Editing a minibinder against bacterial dihydrofolate reductase

Our target is bacterial dihydrofolate reductase: MRKISVIAAMSKNNVIGIDNTLPWHISDDLKRFKKLTINHPIIMGRKTFDSIGKPLKDRQNIVISRNRDLTINGVTIVNSLEEAINITSDQPNIFIIGGEQIYEMAMPIATHLYLTEVSLFIDGDAFFPKYRKDEWVVAESVPGKTVDNIDYCFVDLIKKTTRL

Our first baseline is this 84-residue minibinder: MTLLELLKLFKEEMKEEEDPASELFDFIYEKLIDSGESPENVKKVKEQLMKFMKASGLYNGLGDAEEDFAKIDEKIKKLEEEEQ

Modelled complex:
Amino acid sequence: MRKISVIAAMSKNNVIGIDNTLPWHISDDLKRFKKLTINHPIIMGRKTFDSIGKPLKDRQNIVISRNRDLTINGVTIVNSLEEAINITSDQPNIFIIGGEQIYEMAMPIATHLYLTEVSLFIDGDAFFPKYRKDEWVVAESVPGKTVDNIDYCFVDLIKKTTRL
Amino acid sequence: MTLLELLKLFKEEMKEEEDPASELFDFIYEKLIDSGESPENVKKVKEQLMKFMKASGLYNGLGDAEEDFAKIDEKIKKLEEEEQ
Repeated sequence: MRKISVIAAMSKNNVIGIDNTLPWHISDDLKRFKKLTINHPIIMGRKTFDSIGKPLKDRQNIVISRNRDLTINGVTIVNSLEEAINITSDQPNIFIIGGEQIYEMAMPIATHLYLTEVSLFIDGDAFFPKYRKDEWVVAESVPGKTVDNIDYCFVDLIKKTTRL
Repeated sequence: MTLLELLKLFKEEMKEEEDPASELFDFIYEKLIDSGESPENVKKVKEQLMKFMKASGLYNGLGDAEEDFAKIDEKIKKLEEEEQ
């Protein structure tokens, strides 16, 4: 079964953004994101793409947009998450990288979560969706601390199989 | 220490770094702490740095080394012009 992976960083109160930016900087999270996603398709909403500003190198950049006339050099435009999943059906691993609405649509079909849990409480405007933690197994948990003393944890989760 | 001085120091000491965007914040913050700067100045420079990184796209850590250093060079030039 191929991996449909969600990668996200969030505060203790599940904030993933304030005005399309992050209120923290975690060097090891940036390195982890690159290492995990390089050479795999990345799927994102239009707002997330606009925040990045250009296609990421060495990855198929797939942007979900309902604008049928949208073309961006170096980017594959699809009209839905279902279309993104279908056109990448030959890929062993794909990454959903946000934002909020895209995460919400992805959670029912996600097989893996690569989360960064940041020990901050943030008054934000975008949130990671609630999910049933009893449906997931923690495969790895790696605590860390930034140079400016923000605690965080990388948590890798795998979806439980209902048959076993 | 000012953001300008710290960016120049980063460029000199980290010229061989393959992922400058992921190292920049930690480098500058550590230099500020090691130099004994006041908490008020550390906060000021940290905010200036975060603003620069967000505006340039370095915040996301998603460029390559050449792109990252080009953005740092542009900021250095802009800050030098502001000192005129």

The structures and binding effects here are all model predictions, not experimental findings.

1. According to the prediction, D19H+A21G+L62M makes the binder about as good as before at holding the target. Binder H19 replaces a salt bridge to target K34 with a hydrogen bond and packing, while binder G61 loses its backbone bond to that lysine. M62 keeps target F33 and L56 but loses I52, and G21 still only grazes target H25. These look like roughly even trades, and the baseline stays.

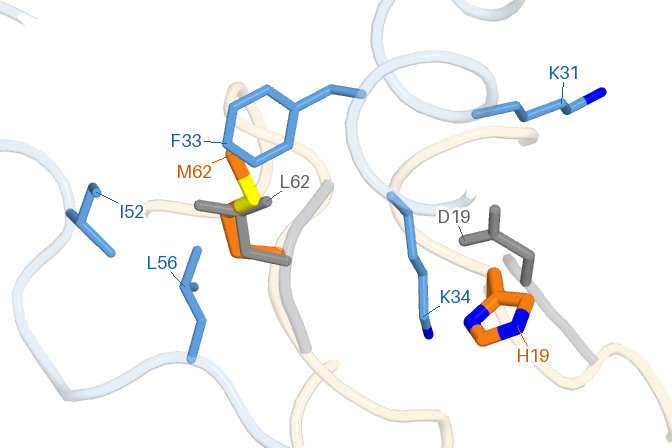
L62M and D19H near target F33, K34, I52 and L56, with old side chains gray, new ones orange and target residues blue. Each close-up shows one of several predicted models, with close polar atoms joined by dashes; the text goes by what most predictions agree on, which may be fewer bonds.

2. If E23S+Y29K+L62K is engineered into this binder, the target is expected to find it a far looser partner. The binder cannot be placed reliably, so we have only the old contacts: E23 pairs with target K31, Y29 lies against target V147 and D148, and L62 meets a hydrophobic patch. Disturbing any of these could be costly.

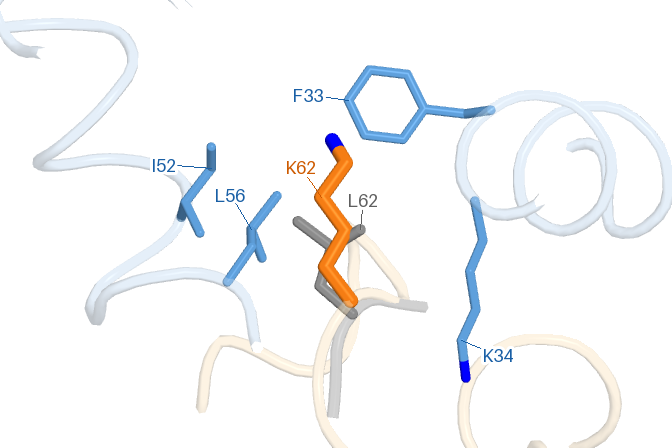
L62K near target F33, K34, I52 and L56.

3. In this model, S22E+F25Y appears to leave the binder little better or worse at binding the target. In binder helix 2, Y25 offers a hydroxyl and gains a hydrogen bond to target D148, but leaves V147. E22 keeps the backbone bond to target S27 and loses touch with L30. Gains and losses may cancel, and we keep neither edit.

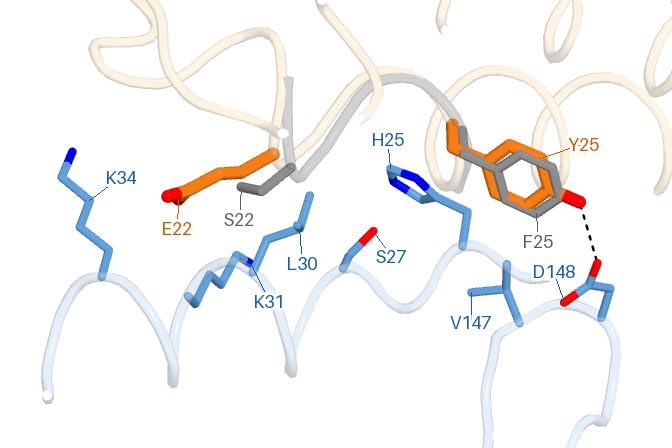
S22E and F25Y with target H25, S27, L30, K31 and D148.

4. Our model suggests that F25Y+D26N has essentially no effect on recognition of the target. Binder Y25 again exchanges contact with target V147 for a hydrogen bond to D148. Next door, the uncharged N26 still rests against target V147 but drops the hydrogen bond to S27. One polar contact may offset the other, and the baseline stands.

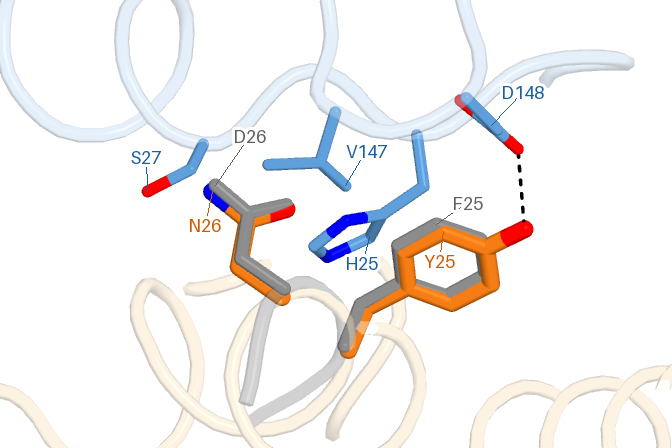
F25Y and D26N with target H25, S27, V147 and D148.

5. Against the baseline, D26I+K46N+N60I is predicted to give a far poorer binder. No dependable complex emerges. In the baseline, binder D26 hydrogen-bonds to target S27, and binder K46 forms a salt bridge with target D148; their replacements cannot reproduce that chemistry. The binder's N60 only skims the surface. We cannot apportion the blame.

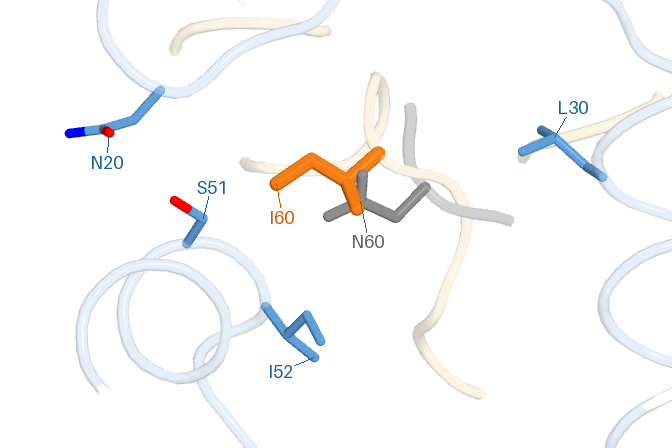
N60I near target N20, L30, S51 and I52.

6. What S22F+F25Y produces, where the target is concerned, is tighter predicted binding. Binder F22 keeps the backbone bond to target S27 and extends its packing beyond L30 and K31 to K34, plausibly because a ring suits both leucine and the hydrocarbon stems of lysines. Y25 bonds to target D148 while retaining V147. The binder shifts: Y59 gains a backbone bond to target H25, while M50 loses that histidine and G61 its bond to target K34. Both edits enter the baseline.

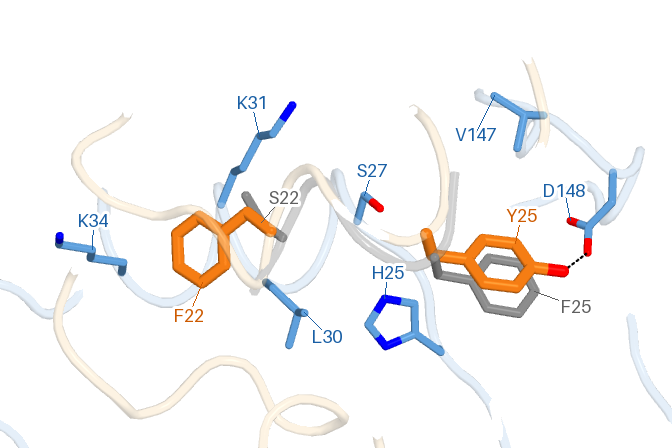
S22F and F25Y with target H25, L30, K31, K34 and D148.

7. According to the prediction, D19Y+G61I makes the binder worse at holding the target. Both positions lie in binder loops. Y19 touches target K34 but cannot form the old salt bridge. I61 adds packing against target L30 and F33, while binder Y59 loses its backbone bond to target H25. The lost polar contacts, or the loss of glycine's flexibility, may outweigh the added packing.

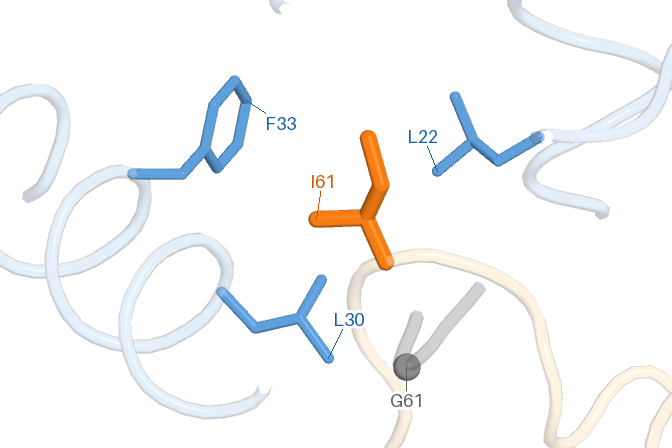
G61I near target L22, L30 and F33, with the old binder laid onto the new pose.

8. If Y59T+L62V is engineered into this binder, the target is expected to find it a largely unchanged partner. Binder T59 gives up the tyrosine's hydrogen bonds to the target backbone at L22, W24 and H25, along with its packing. V62 keeps target I52 and L56 and adds K54. The contacts do not explain why so much loss costs so little. We keep the baseline.

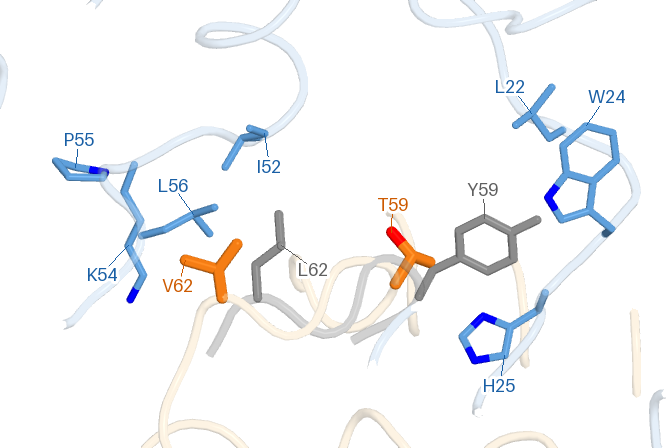
Y59T and L62V with target L22, W24, H25, I52, K54 and L56.

9. In this model, F22W+E30G+Y59Q appears to leave the binder much worse at binding the target. Binder W22 keeps the phenylalanine's packing partners but loses the backbone bond to target S27. G30 lets go of target V147, and Q59 retains only the bond to target L22. Glycine may also loosen binder helix 2, compounding these losses.

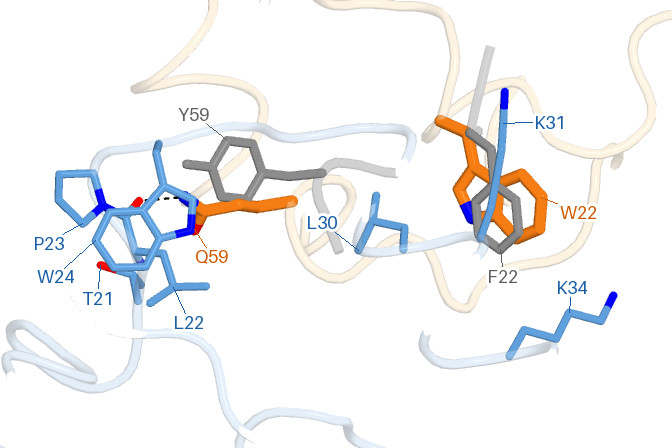
Y59Q and F22W with target L22, W24, L30, K31 and K34.

10. Our model suggests that D26N+M53L hinders recognition of the target. Binder N26 again loses the hydrogen bond to target S27. In binder helix 3, L53 and M50 settle against target H25, but Y59 loses its backbone bond there. Since D26N is tolerated alongside F25Y in trial 4, its cost may depend on context, or L53 may contribute.

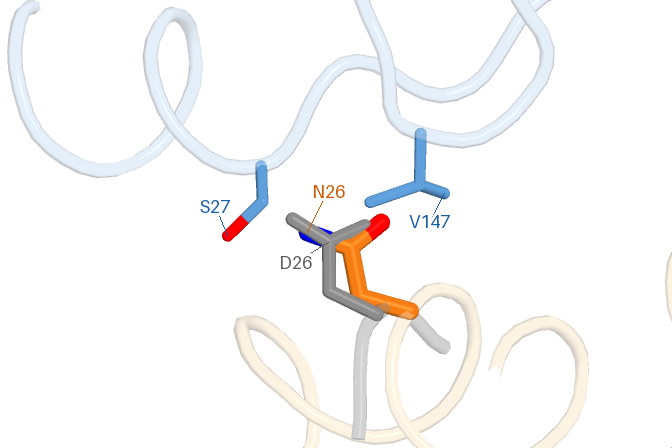
D26N with target S27 and V147.

11. Against the baseline, F22L+D26G+G61A is predicted to give a far poorer binder. Binder L22 no longer reaches target K34, and G26 loses the bond to target S27 and most contact with V147. A61 stays marginal, and binder Y59 stops packing against target W24. Thinner contacts and a glycine within helix 2 are plausible causes.

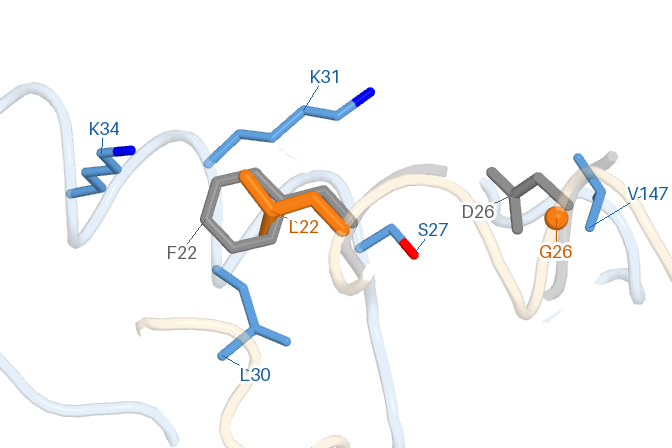
F22L and D26G with target S27, L30, K31, K34 and V147.

12. What D19N+L62E+A65S produces is tighter predicted binding to the target. Binder N19 surrenders the salt bridge to target K34, but E62 forms one with target R59 and lies against K34 and L56. A site that looks hydrophobic thus seems to welcome an acid able to reach the arginine. S65 makes no lasting contact, while binder M50 and M53 gain packing against target H25. We carry all three edits forward.

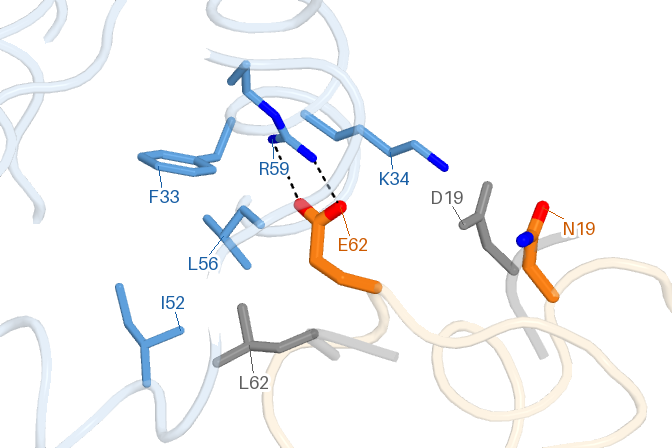
L62E and D19N with target K34, I52, L56 and R59.

13. According to the prediction, E23D+Y29F+D64L makes the binder much worse at holding the target. The shorter binder D23 abandons the salt bridge to target K31 for contacts with H25 and S27, and L64 loses the bridge to target K57. F29 keeps the tyrosine's partners. The binder shifts, and its F22 loses its hold on target S27, L30 and K31, suggesting that the original acids help position it.

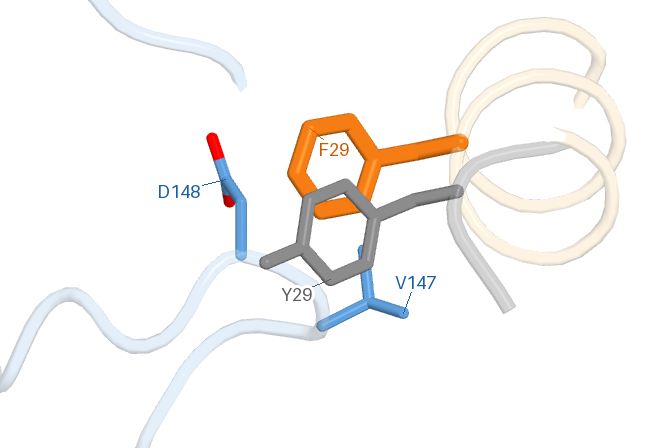
Y29F with target V147 and D148.

14. If E30K+K46M+K54Q is engineered into this binder, the target is expected to find it a tighter partner. Binder K30 still touches target V147, and Q54 preserves the contacts with target T21 and L22. M46 gives up the salt bridge to target D148, so the edited contacts alone do not explain the gain. Binder Y59 adds packing against target L22 and L30, which may help. All three edits join the baseline.

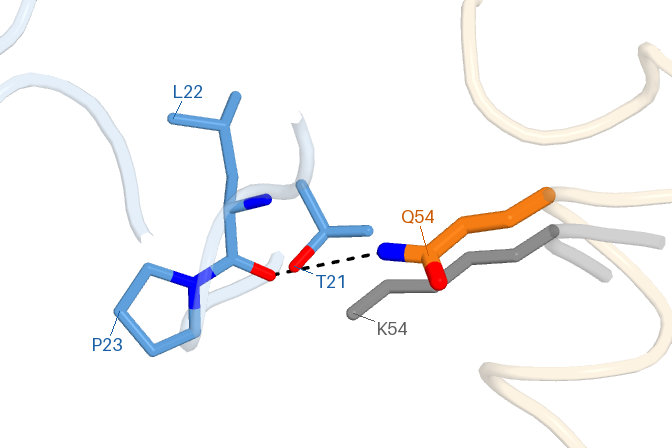
K54Q with target T21, L22 and P23.

15. In this model, F22V+N60D+E67D appears to leave the binder worse at binding the target. Binder V22 loses the backbone bond to target S27 and the packing against L30 and K34. D60 gains a salt bridge to target K54, but D67 loses the bridges to target K54 and K57. The acid at binder position 67 seems to need glutamate's reach.

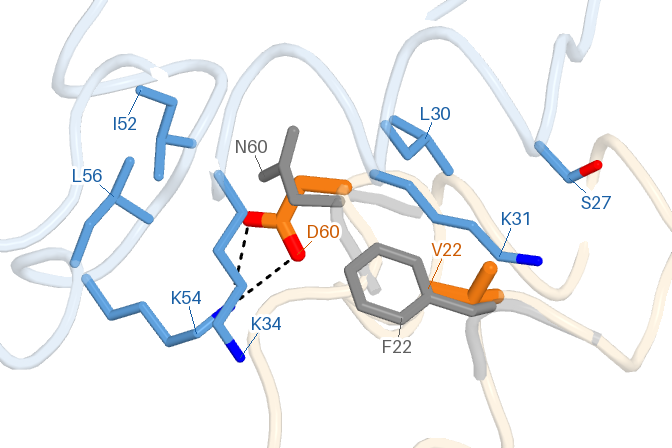
F22V and N60D with target S27, L30, K31, K34 and K54.

16. Our model suggests that Y25F+M50K+N60F greatly hinders recognition of the target. Without the hydroxyl, binder F25 cannot hydrogen-bond to target D148. K50 leaves target H25 for the backbone of L22, and F60 nestles against target L30, I52 and L56. Binder F22 and Q54 lose their hydrogen bonds, so the new contacts may come at the expense of established ones.

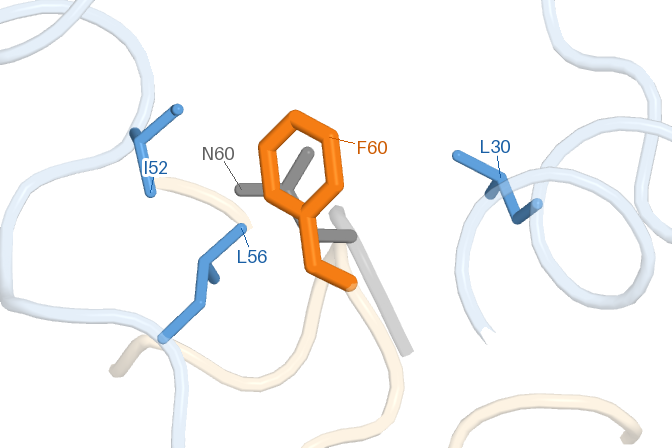
N60F with target L30, I52 and L56.

17. Against the baseline, F22M+D26G is predicted to give a poorer binder. Binder M22 touches target S27, L30 and K31, but loses K34 and the backbone bond to S27. G26 again forfeits its hydrogen bond and only brushes target V147. Either edit could weaken the grip of helix 2, and we keep neither.

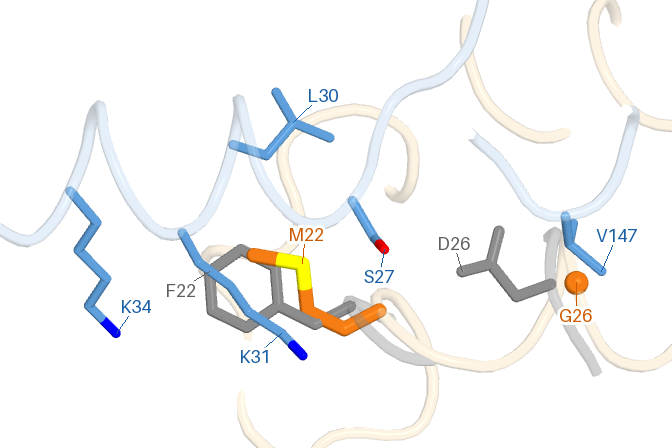
F22M and D26G with target S27, L30, K31, K34 and V147.

The best design combines S22F+F25Y, D19N+L62E+A65S and E30K+K46M+K54Q. Its interface is modelled with confidence, and it is predicted to bind far better than the start: MTLLELLKLFKEEMKEEENPAFELYDFIYKKLIDSGESPENVKKVMEQLMKFMQASGLYNGEGDSEEDFAKIDEKIKKLEEEEQ

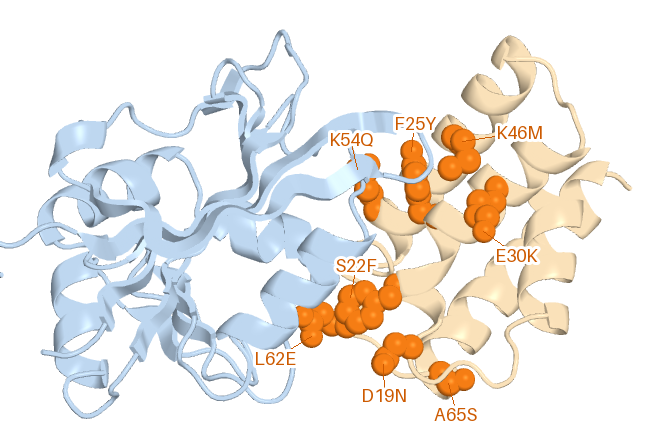
The whole final complex, with the target pale blue, the binder pale orange and side chains that differ from the start as orange spheres.

So what does this target want? Every trial combines edits, so preferences at single positions remain inferences. In binder helix 2, the predictions favor phenylalanine at 22 across target L30, K31 and K34, and tyrosine at 25 to meet target H25 and D148. They also favor keeping binder E23 for target K31, binder D26 for target S27, and the ring of binder Y29 against target V147.

Farther along, the favored binder lays M50 and M53 against target H25 and offers hydrogen bonds to the target backbone from Q54 and Y59, although threonine at 59 is tolerated alongside L62V. Its acids E62, D64 and E67 face the target's basic R59, K57 and K54. The salt bridges from binder positions 19 and 46 appear dispensable.

The predictions disfavor combinations that put glycine at binder position 26 or 30, replace F22, shorten E23 or E67, or place lysine at 62. Designs with bulky hydrophobic residues at binder position 60 or 61 also fare worse in the model, even where they add packing.